# Mutating an antibody Fv against the toxin FitB

The target was toxin FitB from Acidithiobacillus: MRYLLDTCVLSELVKKHPDPRVVTWVDERESVGFLSVLTLGDLQKGVAKLIDGDRRAMLQDWIDVDLRARFVGRILPVNEHIASAWGSIRCC

The starting Fv, with its heavy and light chains each numbered sequentially, was: VH: QVQLKQSGAELVRPGASVKLSCKASGYTSTNNIINWLKKRPGQGLEWIARILPDDGAAYYNENFKDKATLTAEKSSSNVYMQLSSLTSEDSAVYFCARDEFTSPRGKYLGMAVWGTGTTVTVSS VL: DIVMTQSQKFMSTSGGDRVSITCKTSQNVKKFLAWFQQKPGQSPKLLIYSASNRHTGVSDRFTGSGSGTEFIFTISYAQSEDLADYFCHQLYNENPTFGAGTKLELK

Co-folded model of the target and the binder:
């Protein structure tokens, strides 16, 4: 089963002390977890609003390099809803 | 401990094809992307392509799209690269290498785990 | 493609000296640059990632510095086991590229 990871799940994963239930859930499904370009856009908007310049730069590098490398081949150009088949944890 | 084991040296004729193998052991919970690279004397490494072994999706350097084809056999943890229509320009050492991260949510290391290389010699 | 240039094809050491190898990139790669060591008949070994971070188990004699388009790799006290080929590699984008290498030789 393939899973679309939303902005809230990804935002949780970069916290200093992320919820271990979210971490475990994502780790169990890493090879079948997908991102949309809309999710990348949402993350980009959130990072741009951060006041702390050091945290903003760190998260920008995380999006640009680490996240893209981790999800090579799993970034969808358009968000396709297979609503009953897609699982996500909403943090917002 | 992750190790990448590559198939042995190949001596092939021009116009033929060859299929190289790379077997990983000790897979982690991180993404197991396998890259293939070409090394010729006096030149830098050239990235050929990468494959996601879990679903077999492959992404190619444009310069190698007509030369290389990647496949994966998930049950055996093997990935393969077929080189077609061989010429003397294809004589090289070919490496497989796996992308690594410092931790599940950590920094991208790039290609930190390498196979020992397979020498391909194209001769008439 | 991001072109990686190592202008020094060869470097010499008499042992115990400081050796510095440069890498220039055709585009800004921020700090996303790695350094590899390769000995004859062996696979490349990752030494430095993110321009200045040593990979696990790498001696503190090896250091990296720089950002943007110019990077320096330094061996503080060159030893016989350091005789090898050294090359840079950019981690910035999805089309990986490599320098042609600098061979460290004995004088």
């Amino acid at each position: 089963m393939r899973y679309l990871l939303d902005t809230c799940v990804l935002s949780e994963l970069v916290k200093k002390h992320p919820d271990p239930r979210v971490v475990t859930w994502v780790d169990e499904r890493e090879s079948v977890g997908f991102l949309s370009v809309l999710t990348l856009g949402d993350l980009q908007k959130g990072v741009a609003k951060l006041i702390d310049g050091d945290r903003r730069a760190m998260l920008q590098d995380w999006i640009d390099v680490d996240l893209r490398a981790r999800f090579v081949g799993r970034i969808l150009p358009v968000n396709e809803h297979i609503a009953s088949a897609w699982g996500s944890i909403r943090c917002c | 401990q992750v190790q990448l084991k590559q198939s042995g040296a190949e001596l092939v004729r021009p116009g033929a094809s060859v299929k190289l193998s790379c077997k990983a052991s000790g897979y982690t919970s991180t993404n197991n992307i396998i890259n293939w690279l070409k090394k010729r004397p006096g030149q830098g490494l050239e990235w050929i392509a990468r494959i996601l072994p879990d679903d077999g999706a492959a992404y190619y350097n444009e310069n190698f799209k007509d030369k290389a084809t990647l496949t994966a056999e998930k049950s055996s943890s093997n990935v393969y690269m077929q080189l077609s229509s061989l010429t003397s320009e294809d004589s090289a050492v070919y490496f497989c290498a796996r992308d690594e991260f410092t931790s599940p949510r950590g920094k991208y290391l790039g290609m930190a785990v390498w196979g020992t290389g397979t020498t391909v010699t194209v001769s008439s | 493609d991001i072109v990686m240039t190592q202008s020094q094809k060869f470097m010499s050491t008499s042992g115990g000296d400081r050796v510095s190898i440069t890498c220039k990139t055709s585009q800004n790669v921020k700090k996303f640059l790695a350094w590899f060591q390769q000995k004859p008949g062996q696979s490349p070994k990752l030494l430095i990632y993110s321009a200045s971070n040593r990979h696990t188990g790498v001696s503190d004699r090896f250091t990296g510095s720089g950002s943007g388009t110019e990077f320096i790799f330094t061996i503080s006290y060159a030893q016989s086991e350091d005789l090898a080929d050294y090359f840079c590699h950019q981690l910035y984008n999805e089309n990986p590229t490599f320098g042609a290498g600098t061979k460290l030789e004995l004088k």

All structures and effects on binding described here were predicted by computation, not measured in the lab.

## Heavy R105N and light K30Y

Heavy Arg105 lay against target Leu13 and hydrogen-bonded to its backbone, while light Lys30 formed a salt bridge with target Asp61. The variant ranked far worse than the starting design, which remained the baseline. No reliable pose emerged, though losing positive charge near an acidic surface may have hurt.

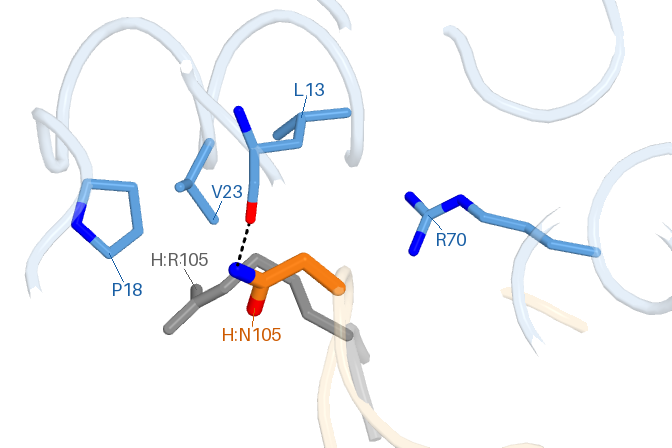
Heavy R105N near target Leu13, Pro18, Val23 and Arg70, with the old side chain gray, the new one orange and target residues blue. Dashes in these pictures mark polar contacts in a single prediction; a bond that most other predictions lack is treated as absent in the text.

## Heavy L52V and F101L

Both mutations shrank hydrophobic side chains: heavy Leu52 rested on target Val72, and heavy Phe101 on target Ala69 and Arg70. Together they ranked worse. The binding geometry was uncertain, but smaller residues could have covered this patch less fully.

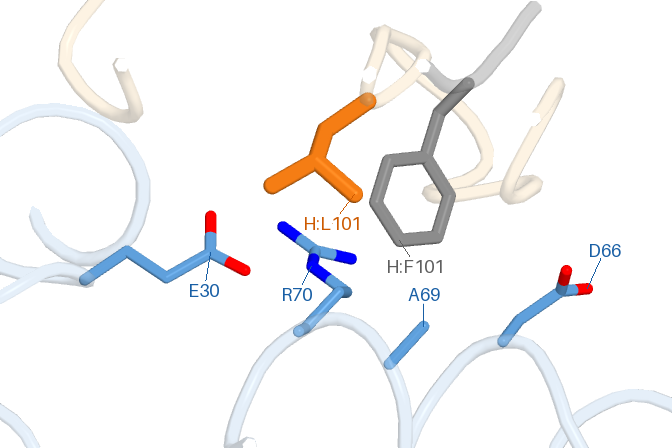
Heavy F101L beside target Asp66, Ala69 and Arg70.

## Heavy I33Q and light K30Y

Glutamine replaced heavy Ile33, which touched target Val72, and tyrosine replaced the light lysine paired with target Asp61. The result ranked worse and could not be placed with confidence. Added polarity beside a valine or the missing charge might explain it.

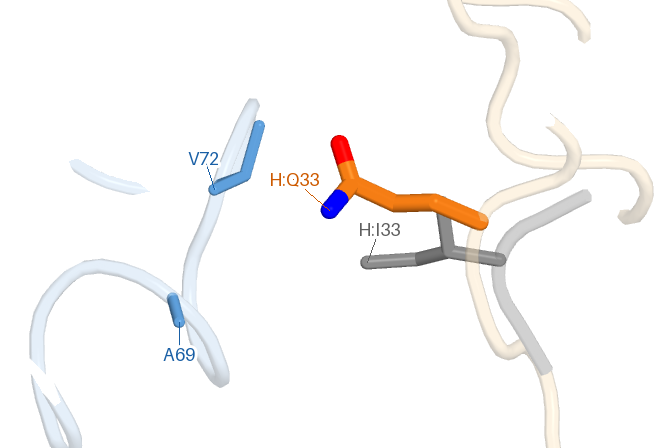
Heavy I33Q with target Ala69 and Val72.

## Heavy S29Y and F101I

Heavy Ser29 only grazed target Glu30, whereas the heavy Phe101 ring covered target Ala69 and Arg70. This pair of mutations ranked far worse, with no dependable pose. Branched isoleucine may be a poor substitute for a flat ring, although the bulky tyrosine could also have contributed.

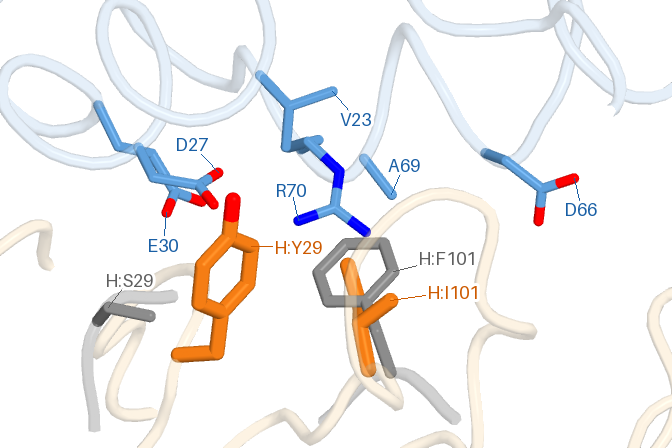
Heavy F101I and S29Y, overlaid on the baseline pose, near target Glu30, Ala69 and Arg70.

## Heavy F101Y and S103G

Heavy Phe101, against target Ala69 and Arg70, gained a hydroxyl. Heavy Ser103, whose backbone hydrogen-bonded to that arginine, lost its side chain. The variant ranked far worse, and its contacts were unresolved. Burying a hydroxyl can be costly, and glycine may have loosened the CDR-H3 loop.

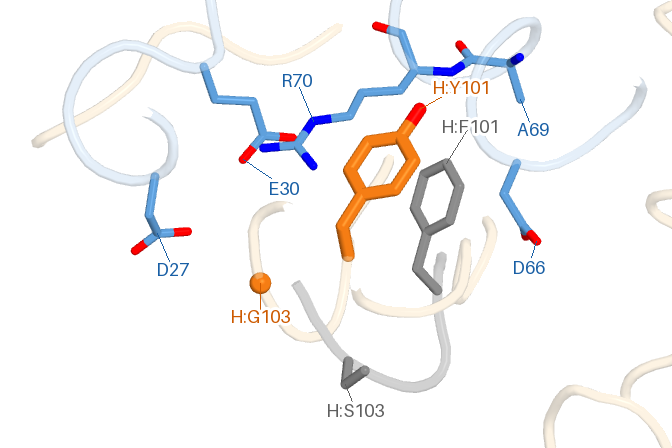
Heavy F101Y and S103G near target Asp27, Ala69 and Arg70.

## Heavy Y108P and light L91Y

Heavy Tyr108 touched target Ala69 and made a backbone hydrogen bond to target Asp66; light Leu91 brushed target Val65. Mutating both gave a design that ranked worse. Its pose was unclear, but proline lacks a backbone NH and so probably could not keep that bond.

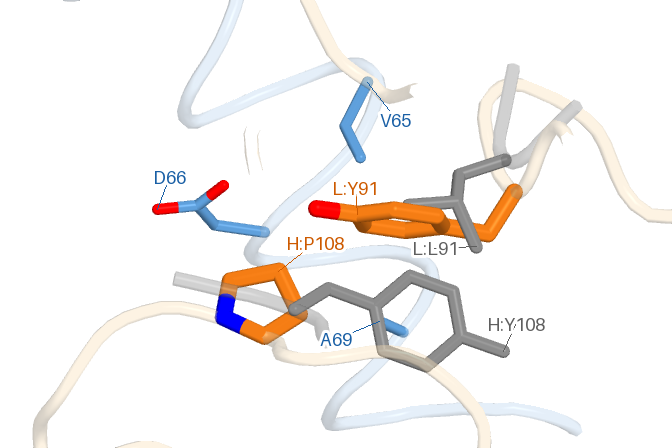
Heavy Y108P and light L91Y with target Val65, Asp66 and Ala69.

## Heavy T30H and N31Q

In CDR-H1, heavy Thr30 skimmed target Glu30 and Arg70, and heavy Asn31 hydrogen-bonded to that arginine's backbone. The variant ranked about the same and was not kept.

Heavy His30 stayed peripheral. The longer heavy Gln31 touched target Ser31 and hydrogen-bonded to target Arg74, while heavy Arg105 picked up target Pro18. Trading one polar contact for another apparently brought little net benefit.

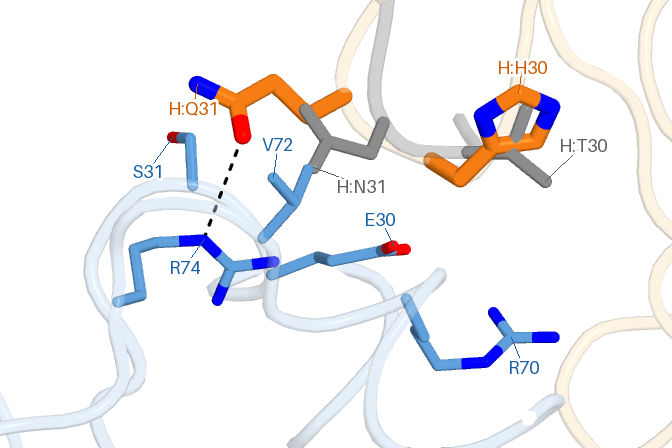
Heavy N31Q and T30H among target Glu30, Ser31, Arg70 and Arg74.

## Heavy F101D and light L91Y

Aspartate replaced the heavy Phe101 ring on target Ala69 and Arg70, and tyrosine replaced light Leu91 at the edge of target Val65. The combination ranked far worse. No convincing complex was predicted, but exchanging a ring for a negative charge near target Asp66 was a plausible cause.

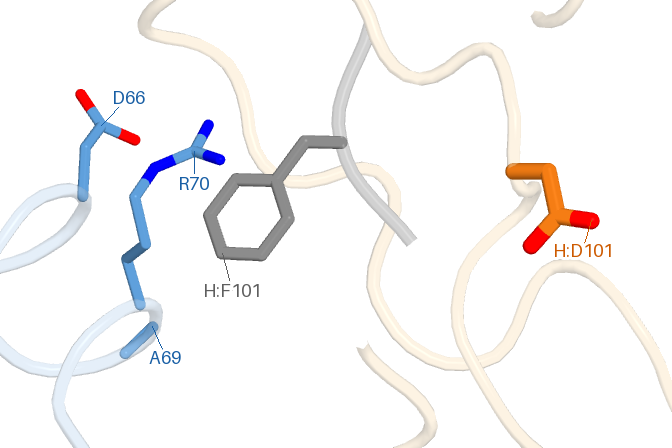
Heavy F101D, superimposed on the baseline pose, with target Asp66, Ala69 and Arg70.

## Heavy L52V and light Y92L

Heavy Leu52 sat against target Val72, and light Tyr92 scarcely reached target Val65. With both made smaller, the ranking was essentially unchanged, and the baseline stayed.

Heavy Val52 still met target Val72, and light Leu92 grazed target Asp64 and Val65. Since heavy L52V was tolerated here, heavy F101L was the likelier cause of their earlier joint loss.

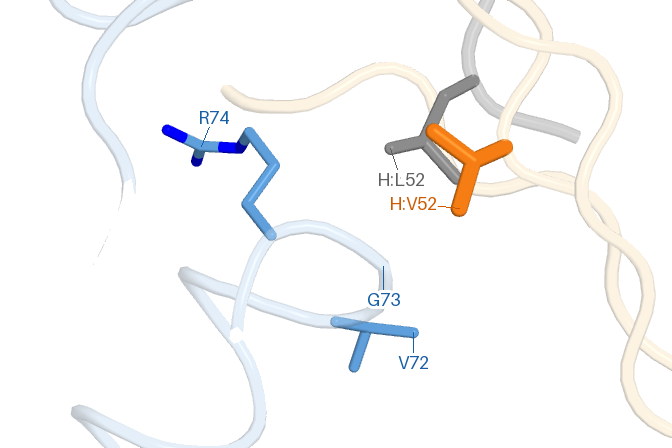
Heavy L52V near target Val72, Gly73 and Arg74.

## Heavy T30S and F101I

This variant trimmed heavy Thr30, in marginal contact with target Glu30 and Arg70, and put isoleucine in place of the heavy Phe101 ring on target Ala69 and Arg70. It ranked far worse and lacked a trustworthy pose. Heavy F101I had now fared badly with different partners, pointing to the lost ring.

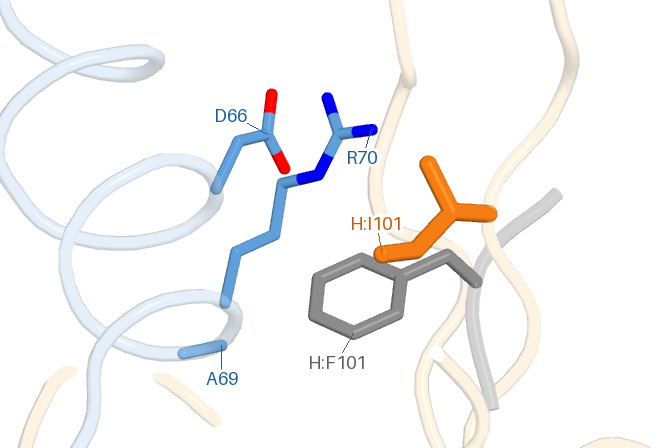
Heavy F101I facing target Asp66, Ala69 and Arg70.

## Heavy D99W and Y108F

Heavy Asp99 had no consistent contact with FitB. Heavy Tyr108 leaned on target Ala69, its backbone hydrogen-bonded to target Asp66. The variant ranked better, and both mutations entered the baseline.

Heavy Trp99 now lay across target Ala69 and Val72. Heavy Phe108 kept the backbone bond and touched target Val65, Asp66 and Ala69. The gain probably came from covering the small hydrophobic side chains here, perhaps helped by removing an acid, though neither mutation was tested alone.

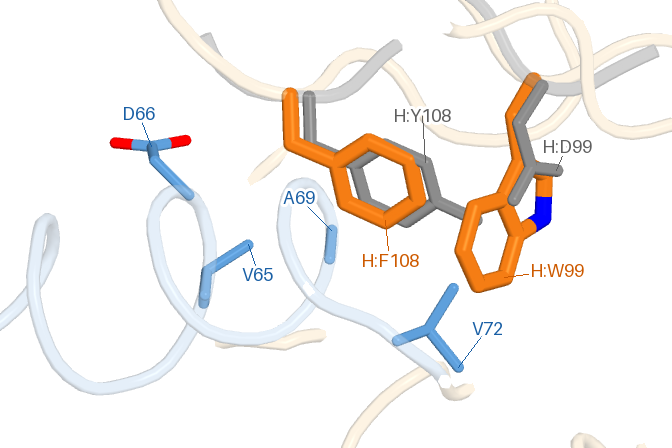
Heavy Y108F and D99W with target Val65, Asp66, Ala69 and Val72.

## Heavy F101Q and R105W

In the new baseline, heavy Phe101 still covered target Ala69 and Arg70, while heavy Arg105 rested on target Val23. Replacing them produced a variant that ranked far worse. Its placement was uncertain, so the lost ring, the lost charge and tryptophan's bulk all remained possible causes.

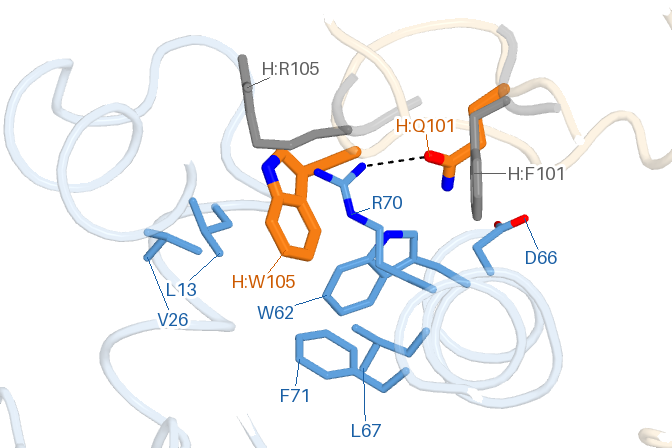
Heavy R105W and F101Q near target Leu13, Trp62, Asp66 and Arg70.

## Heavy K107P and F108M

Heavy Lys107 lay against target Asp66. Its neighbor, heavy Phe108, spanned target Val65, Asp66 and Ala69 and made a backbone hydrogen bond to the aspartate. The double mutant ranked far worse, without a credible pose. Proline may have distorted the loop, and flexible methionine may have fitted less snugly than a ring.

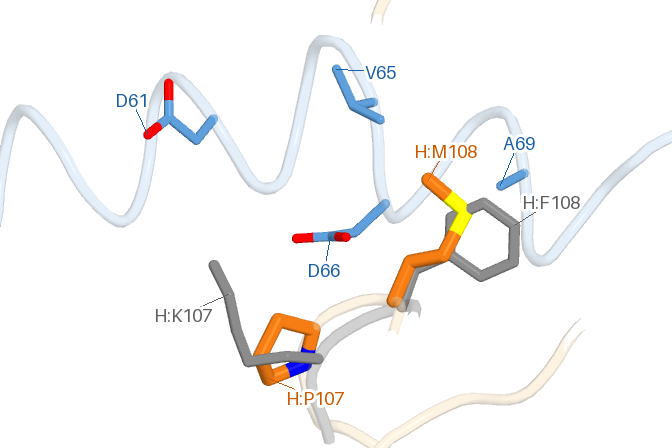
Heavy F108M and K107P beside target Asp61, Val65, Asp66 and Ala69.

## Heavy W99Y and light E94G

Heavy Trp99 bridged target Ala69 and Val72, while light Glu94 had no stable partner on FitB. This variant ranked worse. Heavy Tyr99 only just reached target Val72, and light Gly94 made no lasting contact. The smaller ring seemed unable to span the patch, although glycine could also have affected its own loop.

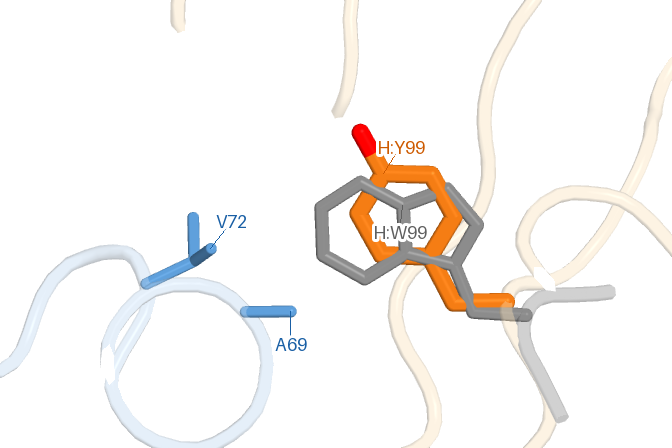
Heavy W99Y next to target Ala69 and Val72.

## Heavy F101Y and R105L

Tyrosine took the place of heavy Phe101 on target Ala69 and Arg70, and leucine that of heavy Arg105 on target Val23. The result ranked far worse, and no clear binding mode was found. Heavy F101Y had now appeared in two large losses, suggesting that even an added hydroxyl fitted poorly, but the missing arginine could also have mattered.

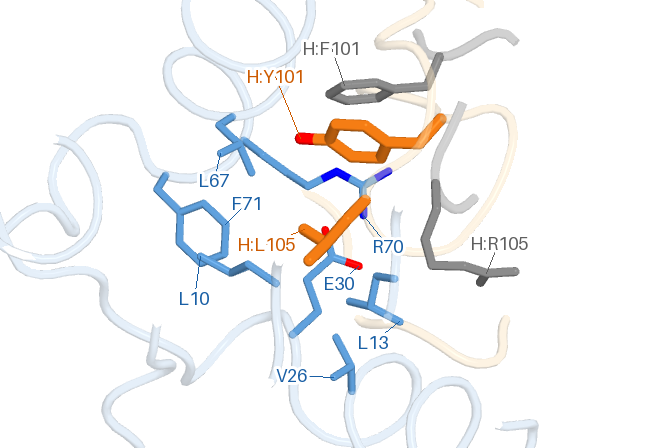
Heavy R105L and F101Y near target Leu13, Val26, Leu67 and Arg70.

## Heavy T30Y and light K30H

In this baseline, heavy Thr30 hydrogen-bonded to target Glu30, and light Lys30 formed a salt bridge with target Asp64. The variant ranked roughly level and was set aside.

Heavy Tyr30 leaned on target Glu30, while light His30 merely brushed target Asp61. Either the new packing offset the lost polar bonds, or those bonds had contributed little.

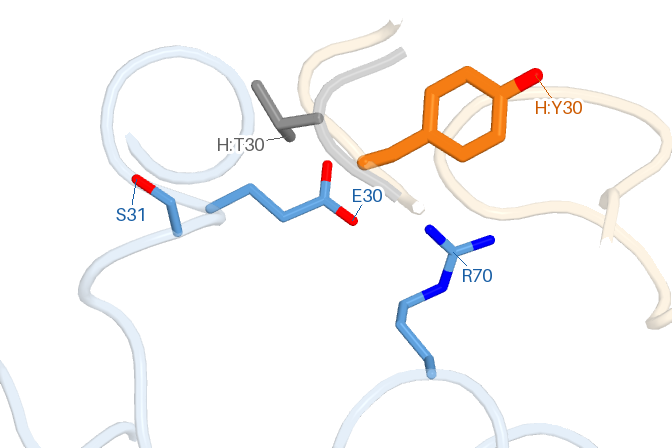
Heavy T30Y beside target Glu30, Ser31 and Arg70.

## Heavy L52V and light F32Y

Heavy Leu52 by now only skimmed target Val72, while light Phe32 lay against target Asp64 and Val65. With both mutated, the design ranked worse.

Heavy Val52 settled onto target Val72. Light Tyr32 touched target Asp61 and Val65 and hydrogen-bonded to the aspartate's side chain and backbone. These added contacts did not explain the loss, though the new bonds may not have repaid the cost of stripping water from polar groups.

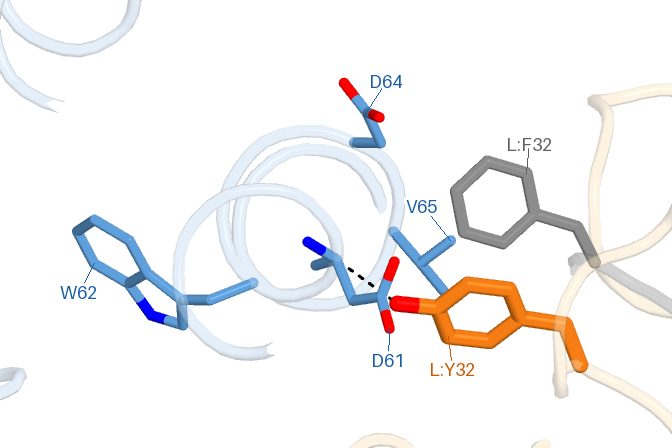
Light F32Y with target Asp61, Trp62, Asp64 and Val65.

## Heavy K107R and light L91G

Heavy Lys107 rested against target Asp66 without forming a salt bridge, and light Leu91 had no persistent contact with FitB. The variant ranked better and became the baseline.

Heavy Arg107 kept the contact and added a salt bridge to target Asp66, while light Gly91 still had no regular partner. Elsewhere, heavy Arg50 reached target Val72, light Phe32 met target Ala69, and the light Tyr92 backbone hydrogen-bonded to target Arg68. Light Lys30 lost its salt bridge with target Asp64. Arginine's broad, charged tip probably suited the aspartate, and glycine may have let the light chain resettle, but their contributions could not be separated.

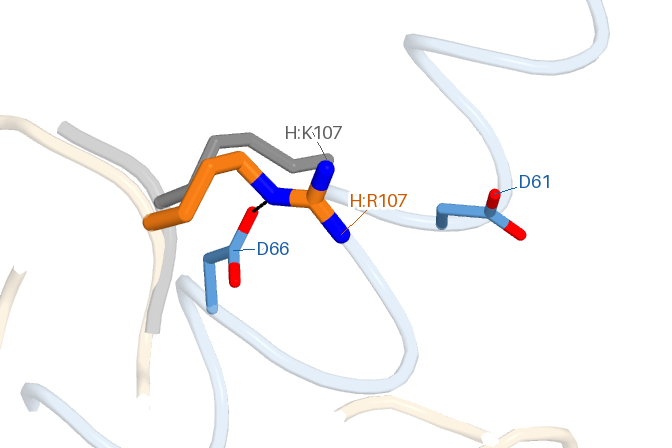
Heavy K107R near target Asp61 and Asp66.

## The final design: heavy D99W, K107R and Y108F with light L91G

The best design carried these four mutations and ranked far better than the start, with moderate confidence in its predicted interface. Its sequence was: VH: QVQLKQSGAELVRPGASVKLSCKASGYTSTNNIINWLKKRPGQGLEWIARILPDDGAAYYNENFKDKATLTAEKSSSNVYMQLSSLTSEDSAVYFCARWEFTSPRGRFLGMAVWGTGTTVTVSS VL: DIVMTQSQKFMSTSGGDRVSITCKTSQNVKKFLAWFQQKPGQSPKLLIYSASNRHTGVSDRFTGSGSGTEFIFTISYAQSEDLADYFCHQGYNENPTFGAGTKLELK

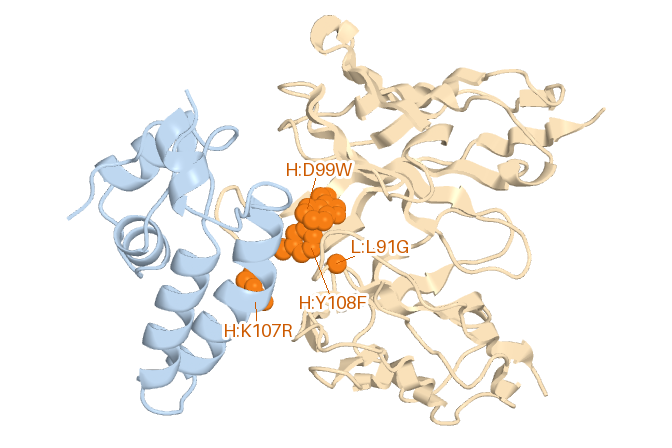
The whole final complex, with FitB pale blue, the Fv pale orange and the side chains that differ from the start as orange spheres.

## What FitB wants from a binder

The predictions favored aromatic cover over target Val65, Ala69, Arg70 and Val72, mostly from CDR-H3. That meant tryptophan at heavy 99 and phenylalanine at heavy 101, heavy 108 and light 32. Heavy Phe101 looked especially sensitive: every variant that replaced it ranked worse or far worse, although each carried a second mutation.

Around that core, they favored positive side chains facing the target's acids. In the final model, heavy Arg107 paired with target Asp66, heavy Arg105 with target Asp27, and light Lys31 with target Asp61. Loop shape probably mattered too, since the backbones of heavy Pro104 and Gly106 bonded to target Arg70, and that of heavy Phe108 to target Asp66.

Changes at the rim, such as at heavy 30 and 31, offered little. The predictions argued against proline at heavy 107 or 108, against giving up heavy Arg105, and against smaller or more polar side chains in the aromatic core, even tyrosine in place of phenylalanine.